Side-chain swaps in a nanobody against an AlpA family phage regulatory protein

The target was an AlpA family phage regulatory protein from an unclassified Hyphomicrobium: MLDTGGQNDCRAQTIPSGLLSGRAVSRRIVFSLPHITRLEQAGAFPRRRILGPARIAWSADEITAWMQSKLNARGACPFYGPTPLLGTQDRFLSKRDVSRLVVYSGRHIDTLERSGRFPRRIAIGAHRRVYLAREIAHWIATRPTALPGDTA

The starting binder was a nanobody of 122 residues: QVQLQESGGGLVQAGGSLRLSCAASGNISSDAEMGWYRQAPGKEREFVAGIIDRSNTNYADSVKGRFTISRDNAKNTVYLQMNSLKPEDTAVYYCAVLEFDFDDGDRMKFYWGQGTQVTVSS

Predicted complex (target, then binder):
Amino acid sequence: MLDTGGQNDCRAQTIPSGLLSGRAVSRRIVFSLPHITRLEQAGAFPRRRILGPARIAWSADEITAWMQSKLNARGACPFYGPTPLLGTQDRFLSKRDVSRLVVYSGRHIDTLERSGRFPRRIAIGAHRRVYLAREIAHWIATRPTALPGDTA
Amino acid sequence: QVQLQESGGGLVQAGGSLRLSCAASGNISSDAEMGWYRQAPGKEREFVAGIIDRSNTNYADSVKGRFTISRDNAKNTVYLQMNSLKPEDTAVYYCAVLEFDFDDGDRMKFYWGQGTQVTVSS
């Protein structure tokens, strides 16, 4: 402990796995940079690091921990067991991203989710709901297969 | 192209153990999840366990505490140690590699093995 007894001091001594640009953070958690700034100002998001003039970044480990907290608050997904432990490679997906991947309309996704037949969305802000990419992949991997002419 | 070959299945009595192996040929991203799925007769395929690295593993509730997944990147091989086996674990077990790359046209790449039968007698 270098100077204060708190979580900031512990994290300051940790070697982060890497740094993320604002664009990388924005893609990973599906928030615009202005929205991220508002969350930081409210004390609801990991603080940016100043690397030099006009150079800012975030710790990948801190972003992952923030994502993990949102996933934990959602709770378990009934299809696939407990919430996974996230790594720095994990990312969130918008409903639009998911719609493209599973080839379903957003309305169809809403219907499946309400009936407990789809990964549950994660609340990351007052009006922002996202999905965990790895849970979507697992859902896709468990879809029934068929030969032409078969019935499910 | 990635090809997967499972081994280690067989017949075992309840309470017994088996170790499944899955060797991959070809290049697998270090970010890819390797894992195991299973399908019992008349049931949908279900997730069993997945691993990206030693600190990033996930298990279905039905197997947590009994099954352990591990990965040997030098051999391109994933293992599933199955202990305290139950008749409900009887299924064909499939090895899978899931690669997820939204930066390359929002692609998911799935590679599947042929499956190995695990039968747990009561």
């Amino acid at each position: 402990m270098l100077d204060t007894g708190g979580q900031n001091d512990c994290r300051a001594q940790t070697i982060p796995s890497g740094l993320l640009s604002g664009r990388a953070v924005s893609r990973r958690i599906v928030f615009s940079l202005p929205h991220i700034t508002r969350l930081e100002q409210a004390g609801a998001f990991p603080r940016r690091r100043i690397l030099g003039p006009a150079r800012i970044a975030w710790s990948a480990d801190e972003i992952t921990a923030w994502m993990q907290s949102k996933l934990n608050a959602r709770g378990a997904c009934p299809f696939y067991g407990p919430t996974p432990l996230l790594g720095t490679q994990d990312r969130f997906l918008s409903k639009r991203d998911v719609s493209r991947l599973v080839v379903y309309s957003g309305r169809h996704i809403d219907t499946l989710e309400r009936s407990g037949r789809f990964p549950r969305r994660i609340a990351i802000g007052a009006h922002r709901r996202v999905y965990l990419a790895r849970e979507i992949a697992h859902w896709i991997a468990t879809r029934p297969t068929a030969l032409p002419g078969d019935t499910a | 192209q990635v090809q997967l070959q499972e081994s280690g299945g067989g017949l075992v009595q309840a309470g017994g153990s088996l170790r499944l192996s899955c060797a991959a040929s070809g290049n697998i991203s270090s970010d890819a999840e390797m894992g195991w799925y299973r399908q019992a007769p008349g049931k949908e395929r279900e997730f069993v366990a997945g691993i990206i690295d030693r600190s990033n593993t996930n298990y279905a509730d039905s197997v947590k505490g009994r099954f352990t997944i591990s990965r040997d990147n030098a051999k391109n091989t994933v293992y599933l140690q199955m202990n305290s086996l139950k008749p409900e674990d009887t299924a064909v077990y499939y090895c899978a590699v899931l690669e997820f790359d939204f930066d390359d046209g929002d692609r998911m790449k799935f590679y599947w093995g042929q499956g190995t039968q695990v039968t747990v007698s009561s």

The site centered on a target helix bearing Ala133, Arg134, Ile136, Ala137, His138, Ile140 and Ala141, together with a loop running from Tyr80 past Arg91. The binder's CDR3 and framework covered the nonpolar side chains of the helix, while CDR1 and CDR2 reached Arg134, His138 and the loop. Numbering is sequential along each chain and follows no antibody scheme. Every structure and every effect on binding was computed, not measured, with outcomes reflecting how a model rated the predicted interface.

Each mutant was compared with the baseline, the best design up to that point. Its swaps were carried forward only if it became the new baseline.

The first mutant, p.Asp31His/p.Glu33Gly/p.Ile52Glu, was far inferior by the score. In the starting binder, Asp31 lay against target Gln89, Glu33 hydrogen-bonded to His138, and Ile52 rested on Arg134. The mutant could not be placed reliably on the target. Losing the Glu33 side chain may have mattered, but the three swaps could not be separated.

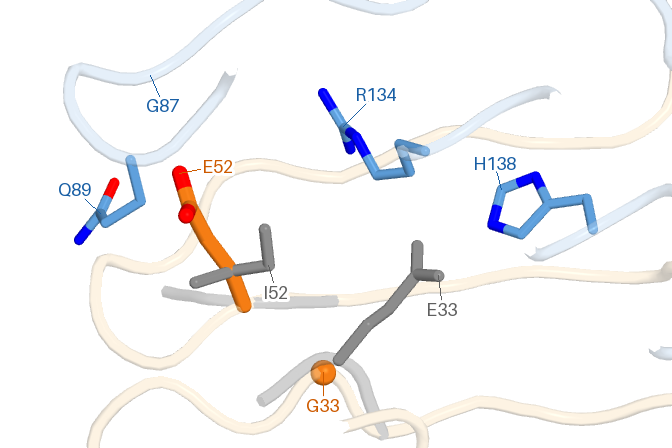
The p.Ile52Glu and p.Glu33Gly swaps are overlaid on the earlier pose near target Gln89, Arg134 and His138, with old side chains gray, new ones orange and target residues blue. Dashes in these pictures mark polar contacts in a single prediction; a bond that most other predictions lack is treated as absent in the text.

The CDR3 swap p.Phe110Leu was predicted to be harmless but brought no gain, so the baseline stood. Phe110 had covered target Ile140 and Ala141, whereas the smaller leucine reached only Ala141, and binder Met108 also lost target Ile136. A somewhat smaller nonpolar footprint seemed tolerable here.

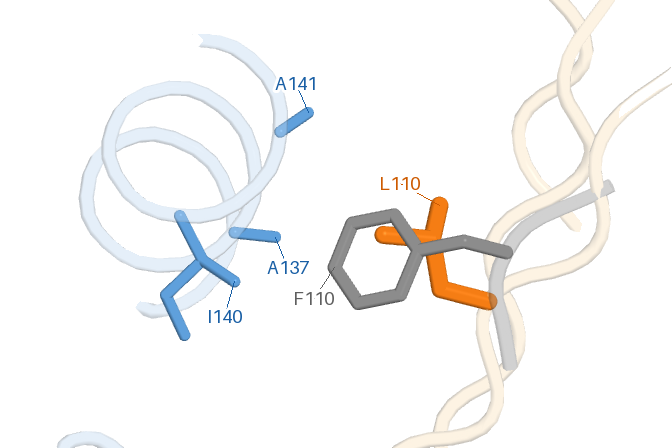
The p.Phe110Leu swap is shown beside target Ala137, Ile140 and Ala141.

With p.Glu33Lys/p.Asn56Arg/p.Phe102Met, predicted affinity decreased sharply. Binder Glu33 and Asn56 had hydrogen-bonded to target His138 and Arg134, respectively, and Phe102 had leaned on Arg91. No trustworthy pose emerged for the mutant. Adding positive charges near Arg134 could have caused repulsion, although this remained an inference.

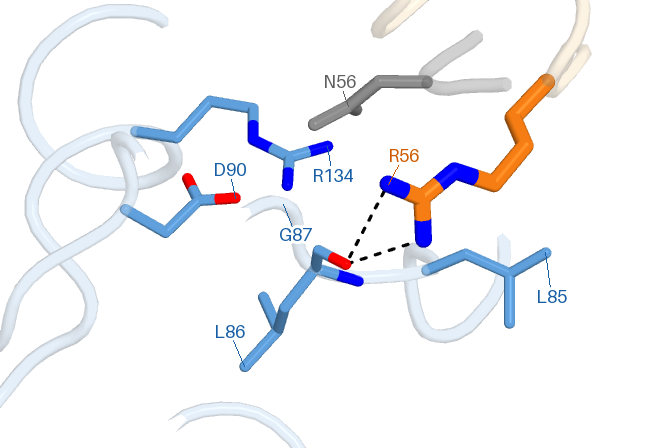
The p.Asn56Arg swap is shown with target Leu85, Leu86, Gly87, Asp90 and Arg134.

In CDR2, p.Ser55Pro was computed to be favorable and entered the baseline. Serine and proline both only grazed target Leu85, so the contacts did not explain the gain. Proline restricts the backbone and may have steadied the binder's loop.

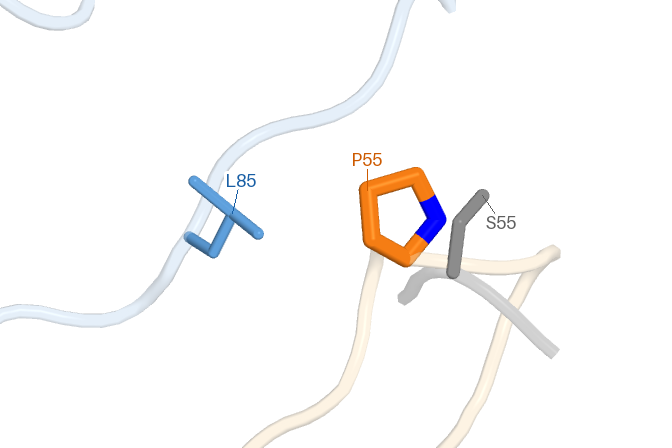
The p.Ser55Pro swap is shown next to target Leu85.

The predicted effect of p.Asp106Thr in CDR3 was positive, and the swap was kept. Asp106 had formed a salt bridge with target Arg100 in the starting model, but in the current baseline it merely brushed Arg27 and Leu101. Threonine settled against target Asp97 and Leu101. A neutral side chain with a methyl group probably suited a spot between an acid and a leucine better than a carboxylate did.

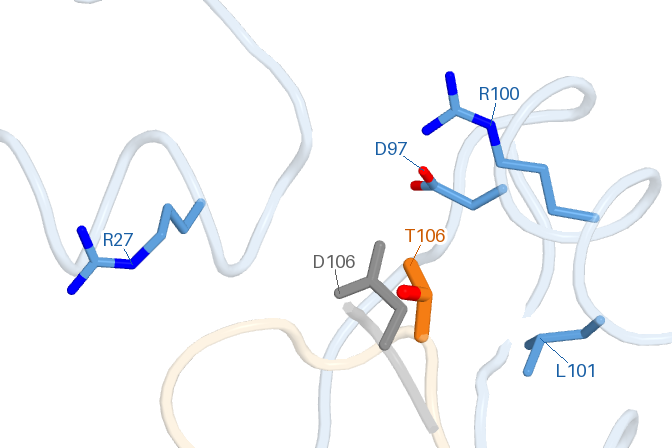
The p.Asp106Thr swap is shown among target Arg27, Asp97, Arg100 and Leu101.

The mutant p.Ile52Phe/p.Asp104Ser/p.Met108Ile left predicted affinity about the same and was not retained. Phe52 met target Gln89 and Asp90 instead of Arg134, and position 104 had no stable partner before or after. Ile108 kept target Leu101 and Ala137 but lost Ile136, while binder Phe102 picked up Leu93. Gains and losses may have canceled.

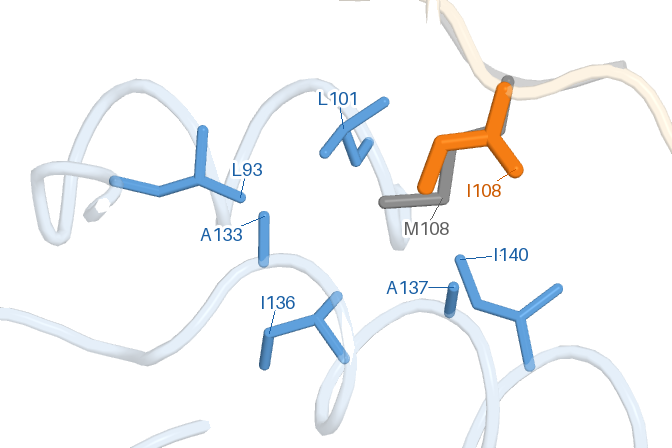
The p.Met108Ile swap is shown with target Leu101, Ile136, Ala137 and Ile140.

Next, p.Glu33Gln/p.Ile52Tyr/p.Tyr59Met was inferior by the score. In the baseline, binder Glu33 made a salt bridge to target Arg134 and a hydrogen bond to His138. Glutamine, similar in size but uncharged, kept neither. Tyr52 still lay on Arg134, Met59 lost a faint contact with target Pro82, and binder Asp53 gained a hydrogen bond to Thr88. The missing charge was a plausible cause, though it was not tested alone.

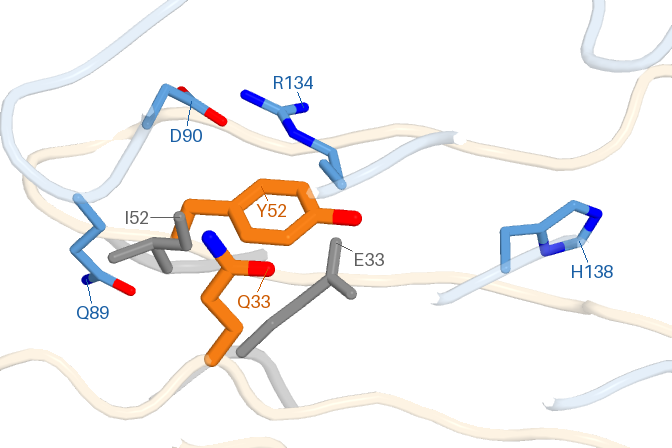
The p.Glu33Gln and p.Ile52Tyr swaps are shown near target Gln89, Asp90, Arg134 and His138.

Adding a hydroxyl in CDR3 through p.Phe102Tyr was predicted to be harmful. Phe102 had no persistent partner in this baseline, and tyrosine only skimmed target Gln89 and Arg91. Elsewhere, binder framework residue Asp61 lost its contact with target Pro82. The local contacts offered no clear reason for the decline.

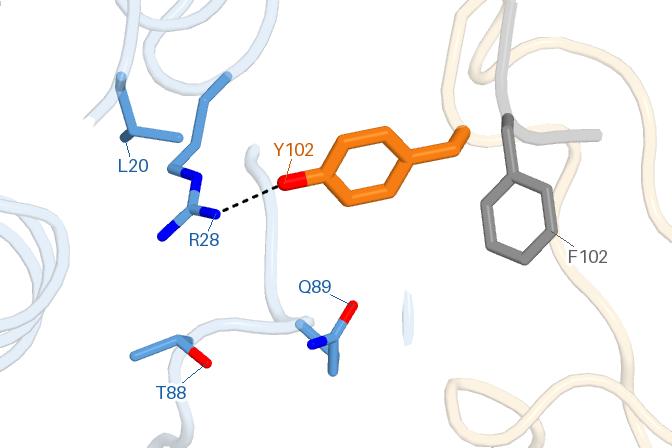
The p.Phe102Tyr swap is shown with target Leu20, Arg28, Thr88 and Gln89.

For p.Glu33Asp/p.Asn58Ser/p.Phe100Asn, the predicted effect was strongly negative, and the placement of the binder became uncertain. Binder Asn58 had lain against target Pro84 and hydrogen-bonded to the Leu85 backbone, while Phe100 had covered Ala133 and Ala137. Asp33 preserved the charge but shortened its reach toward Arg134 and His138. Either shortened polar side chain, or the loss of the aromatic ring, could have contributed.

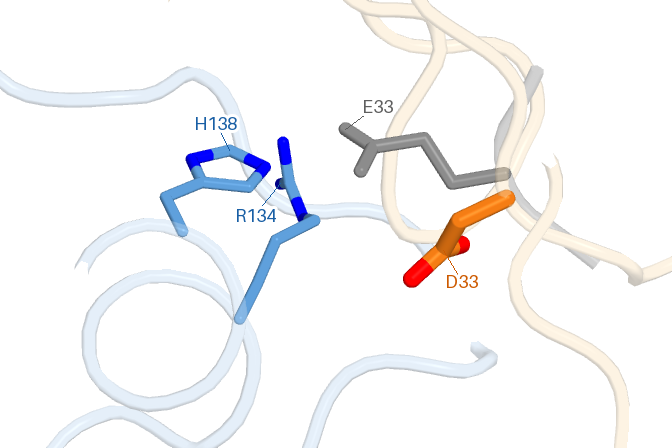
The p.Glu33Asp swap is overlaid on the earlier pose beside target Arg134 and His138.

The combination p.Pro55Ile/p.Asn56Lys/p.Phe100Tyr was computed to be roughly neutral, leaving the baseline in place. Ile55 had no lasting contact. Where Asn56 had touched target Gly87, Lys56 lay along Leu85 and hydrogen-bonded to the Leu86 backbone, and binder Ile52 and Asp53 gained contacts on the same loop. Tyr100, however, kept only a light touch on the helix. Closer contact with the loop may have offset looser contact there.

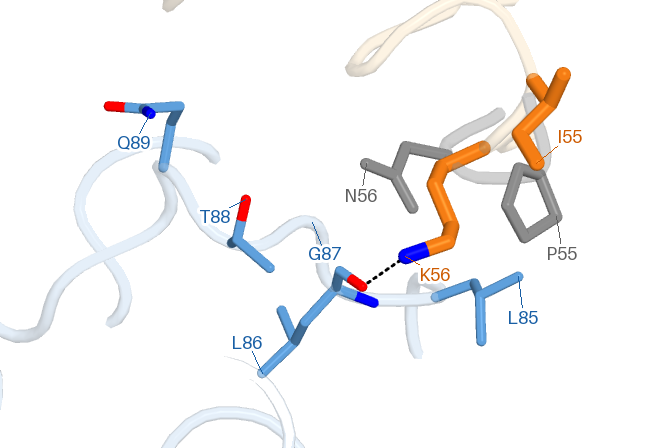
The p.Asn56Lys and p.Pro55Ile swaps are shown along the target loop from Leu85 to Gln89.

Predicted affinity decreased with p.Pro55Val/p.Asn58Tyr/p.Arg107His. Val55 found no stable partner, and His107, like the arginine before it, hardly reached target Leu101. Tyr58 stayed on target Pro84 but traded the Leu85 backbone hydrogen bond for one to Arg134, while binder Glu33 lost its salt bridge to that arginine. The bulky ring may have competed with Glu33, a reminder that a new bond can come at the price of an existing one.

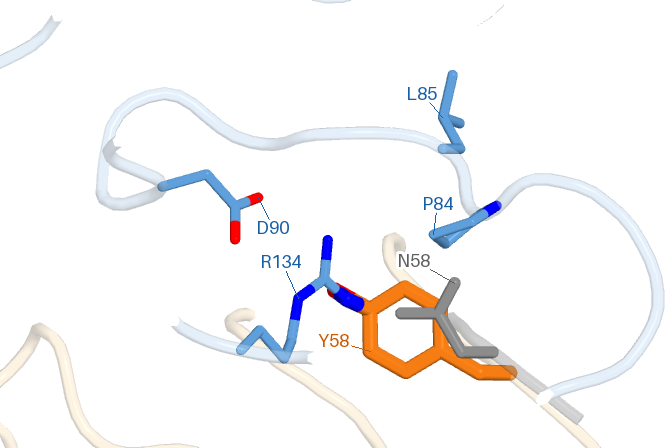
The p.Asn58Tyr swap is shown with target Pro84, Leu85, Asp90 and Arg134.

The mutant p.Asp31Tyr/p.Tyr59Val/p.Asp103Phe was about level by the score and was set aside. Tyr31 rested on target Gln89 as aspartate had. Position 59 exchanged a glancing contact with target Pro82 for one with Tyr80, and position 103 stayed at the fringe of Arg27. These positions appeared to accept quite different chemistry.

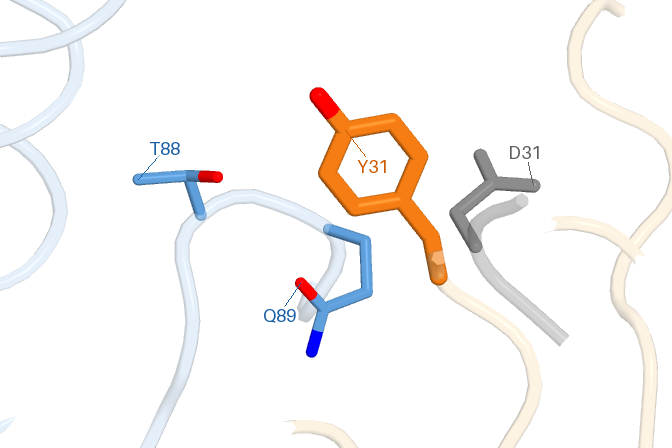
The p.Asp31Tyr swap is shown beside target Thr88 and Gln89.

The CDR2 charge reversal p.Arg54Glu was computed to be unfavorable. Neither side chain held a consistent contact with the target, so direct contacts did not account for the result. A longer-range electrostatic effect was one possibility.

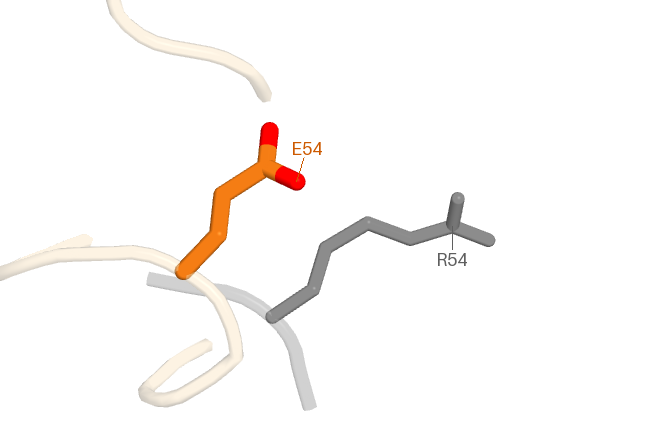
The p.Arg54Glu swap is shown with no target residue near enough to draw.

With p.Ile52Leu/p.Asn56Val/p.Met108Phe, predicted affinity increased greatly, and all three swaps joined the baseline. Leu52 remained on target Arg134. Val56 met Leu85 and Leu86 in place of Gly87, and Phe108 kept Leu101 and Ala137 while reaching Ile140 instead of Ile136. Better matching of nonpolar surfaces on both loop and helix was a reasonable explanation, but no single swap could take the credit.

Elsewhere in this mutant, binder Glu33 no longer pressed against target His138, and Phe110 left Ile140. Binder Arg54 now touched target Thr88 and formed a salt bridge with target Asp61, which suggested why an acid at position 54 might have fared poorly.

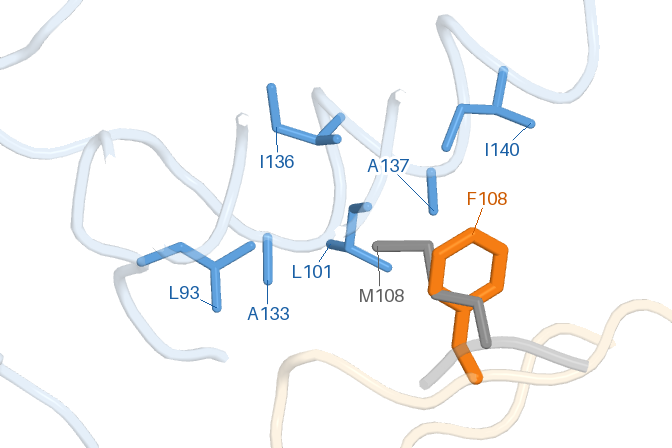
The p.Met108Phe swap is shown among target Leu93, Leu101, Ala133, Ile136, Ala137 and Ile140.

Near the start of CDR3, p.Leu98Pro was predicted to be very harmful. Proline still touched target Ala137, but the binder shifted on the site. Its Phe100 moved from target Arg134 to Leu101, Phe110 moved from Ala137 to Ile140, and Phe102 gained Leu93. Proline lacks an amide hydrogen and limits backbone angles, so it probably distorted the base of the loop.

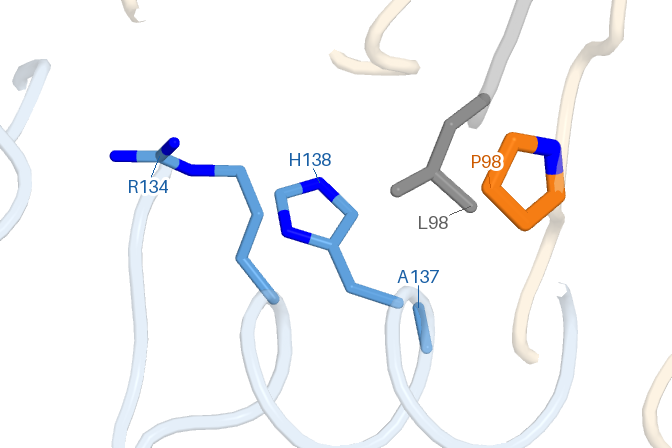
The p.Leu98Pro swap is shown with target Arg134, Ala137 and His138.

The mutant p.Leu98Ile/p.Phe102Tyr/p.Thr106Ile was superior by the score and became the baseline. Ile98 stayed on target Ala137, and Tyr102 lay against Arg91, replacing a backbone hydrogen bond. Ile106 added Leu93 to its contacts with Asp97 and Leu101. Binder Phe108 gained Ala133 and Ile136, and Phe110 regained Ile140, while binder Glu44, Arg54 and Phe100 lost target Pro144, Thr88 and Ala133, respectively. Fuller nonpolar packing may have driven the gain. Since p.Phe102Tyr alone had been unfavorable on an earlier baseline, it may have been either outweighed or better accommodated here.

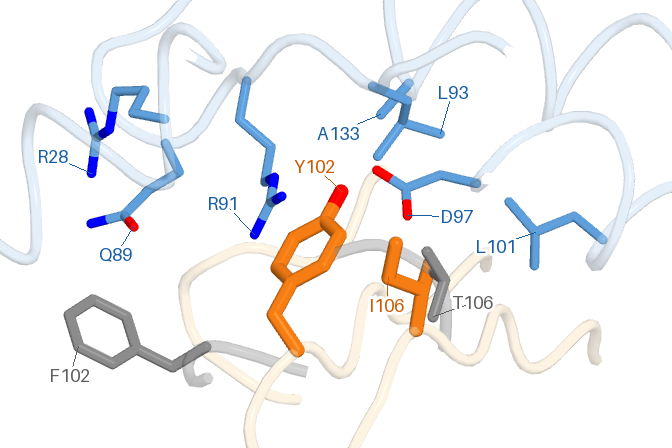
The p.Thr106Ile and p.Phe102Tyr swaps are shown with target Arg91, Leu93, Asp97 and Leu101.

That mutant was the best design overall, far superior to the start by the score and with a confidently predicted interface. It carried p.Ile52Leu/p.Ser55Pro/p.Asn56Val/p.Leu98Ile/p.Phe102Tyr/p.Asp106Ile/p.Met108Phe.

Its sequence was: QVQLQESGGGLVQAGGSLRLSCAASGNISSDAEMGWYRQAPGKEREFVAGILDRPVTNYADSVKGRFTISRDNAKNTVYLQMNSLKPEDTAVYYCAVIEFDYDDGIRFKFYWGQGTQVTVSS

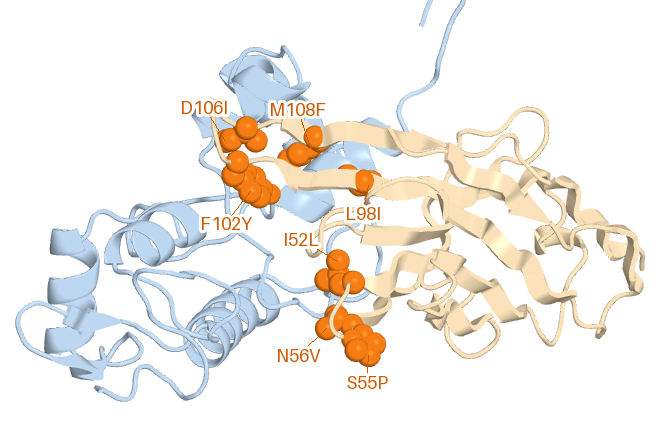
The whole final complex is shown with the target pale blue, the binder pale orange and the side chains that differ from the start as orange spheres.

Taken together, the predictions favored a broad nonpolar CDR3 surface, with Ile98, Phe100, Phe108 and Phe110 over the target helix from Ala133 to Ala141, and an uncharged, branched residue at 106 beside target Asp97 and Leu101. Framework Tyr37, Phe47 and Trp112 extended this surface, though they were never varied. In CDR2, they favored Pro55 and, as part of a combination, aliphatic residues at 52 against target Arg134 and at 56 against Leu85 and Leu86.

The favored designs also kept a polar set: binder Glu33 facing target Arg134 and His138, Asn58 bonded to the Leu85 backbone, and Arg54 near target Asp61. Binder positions 31, 103 and 104 appeared permissive. The predictions argued against proline at 98 and glutamate at 54. They also disfavored every mutant that replaced Glu33 or Asn58, although those swaps always came with others.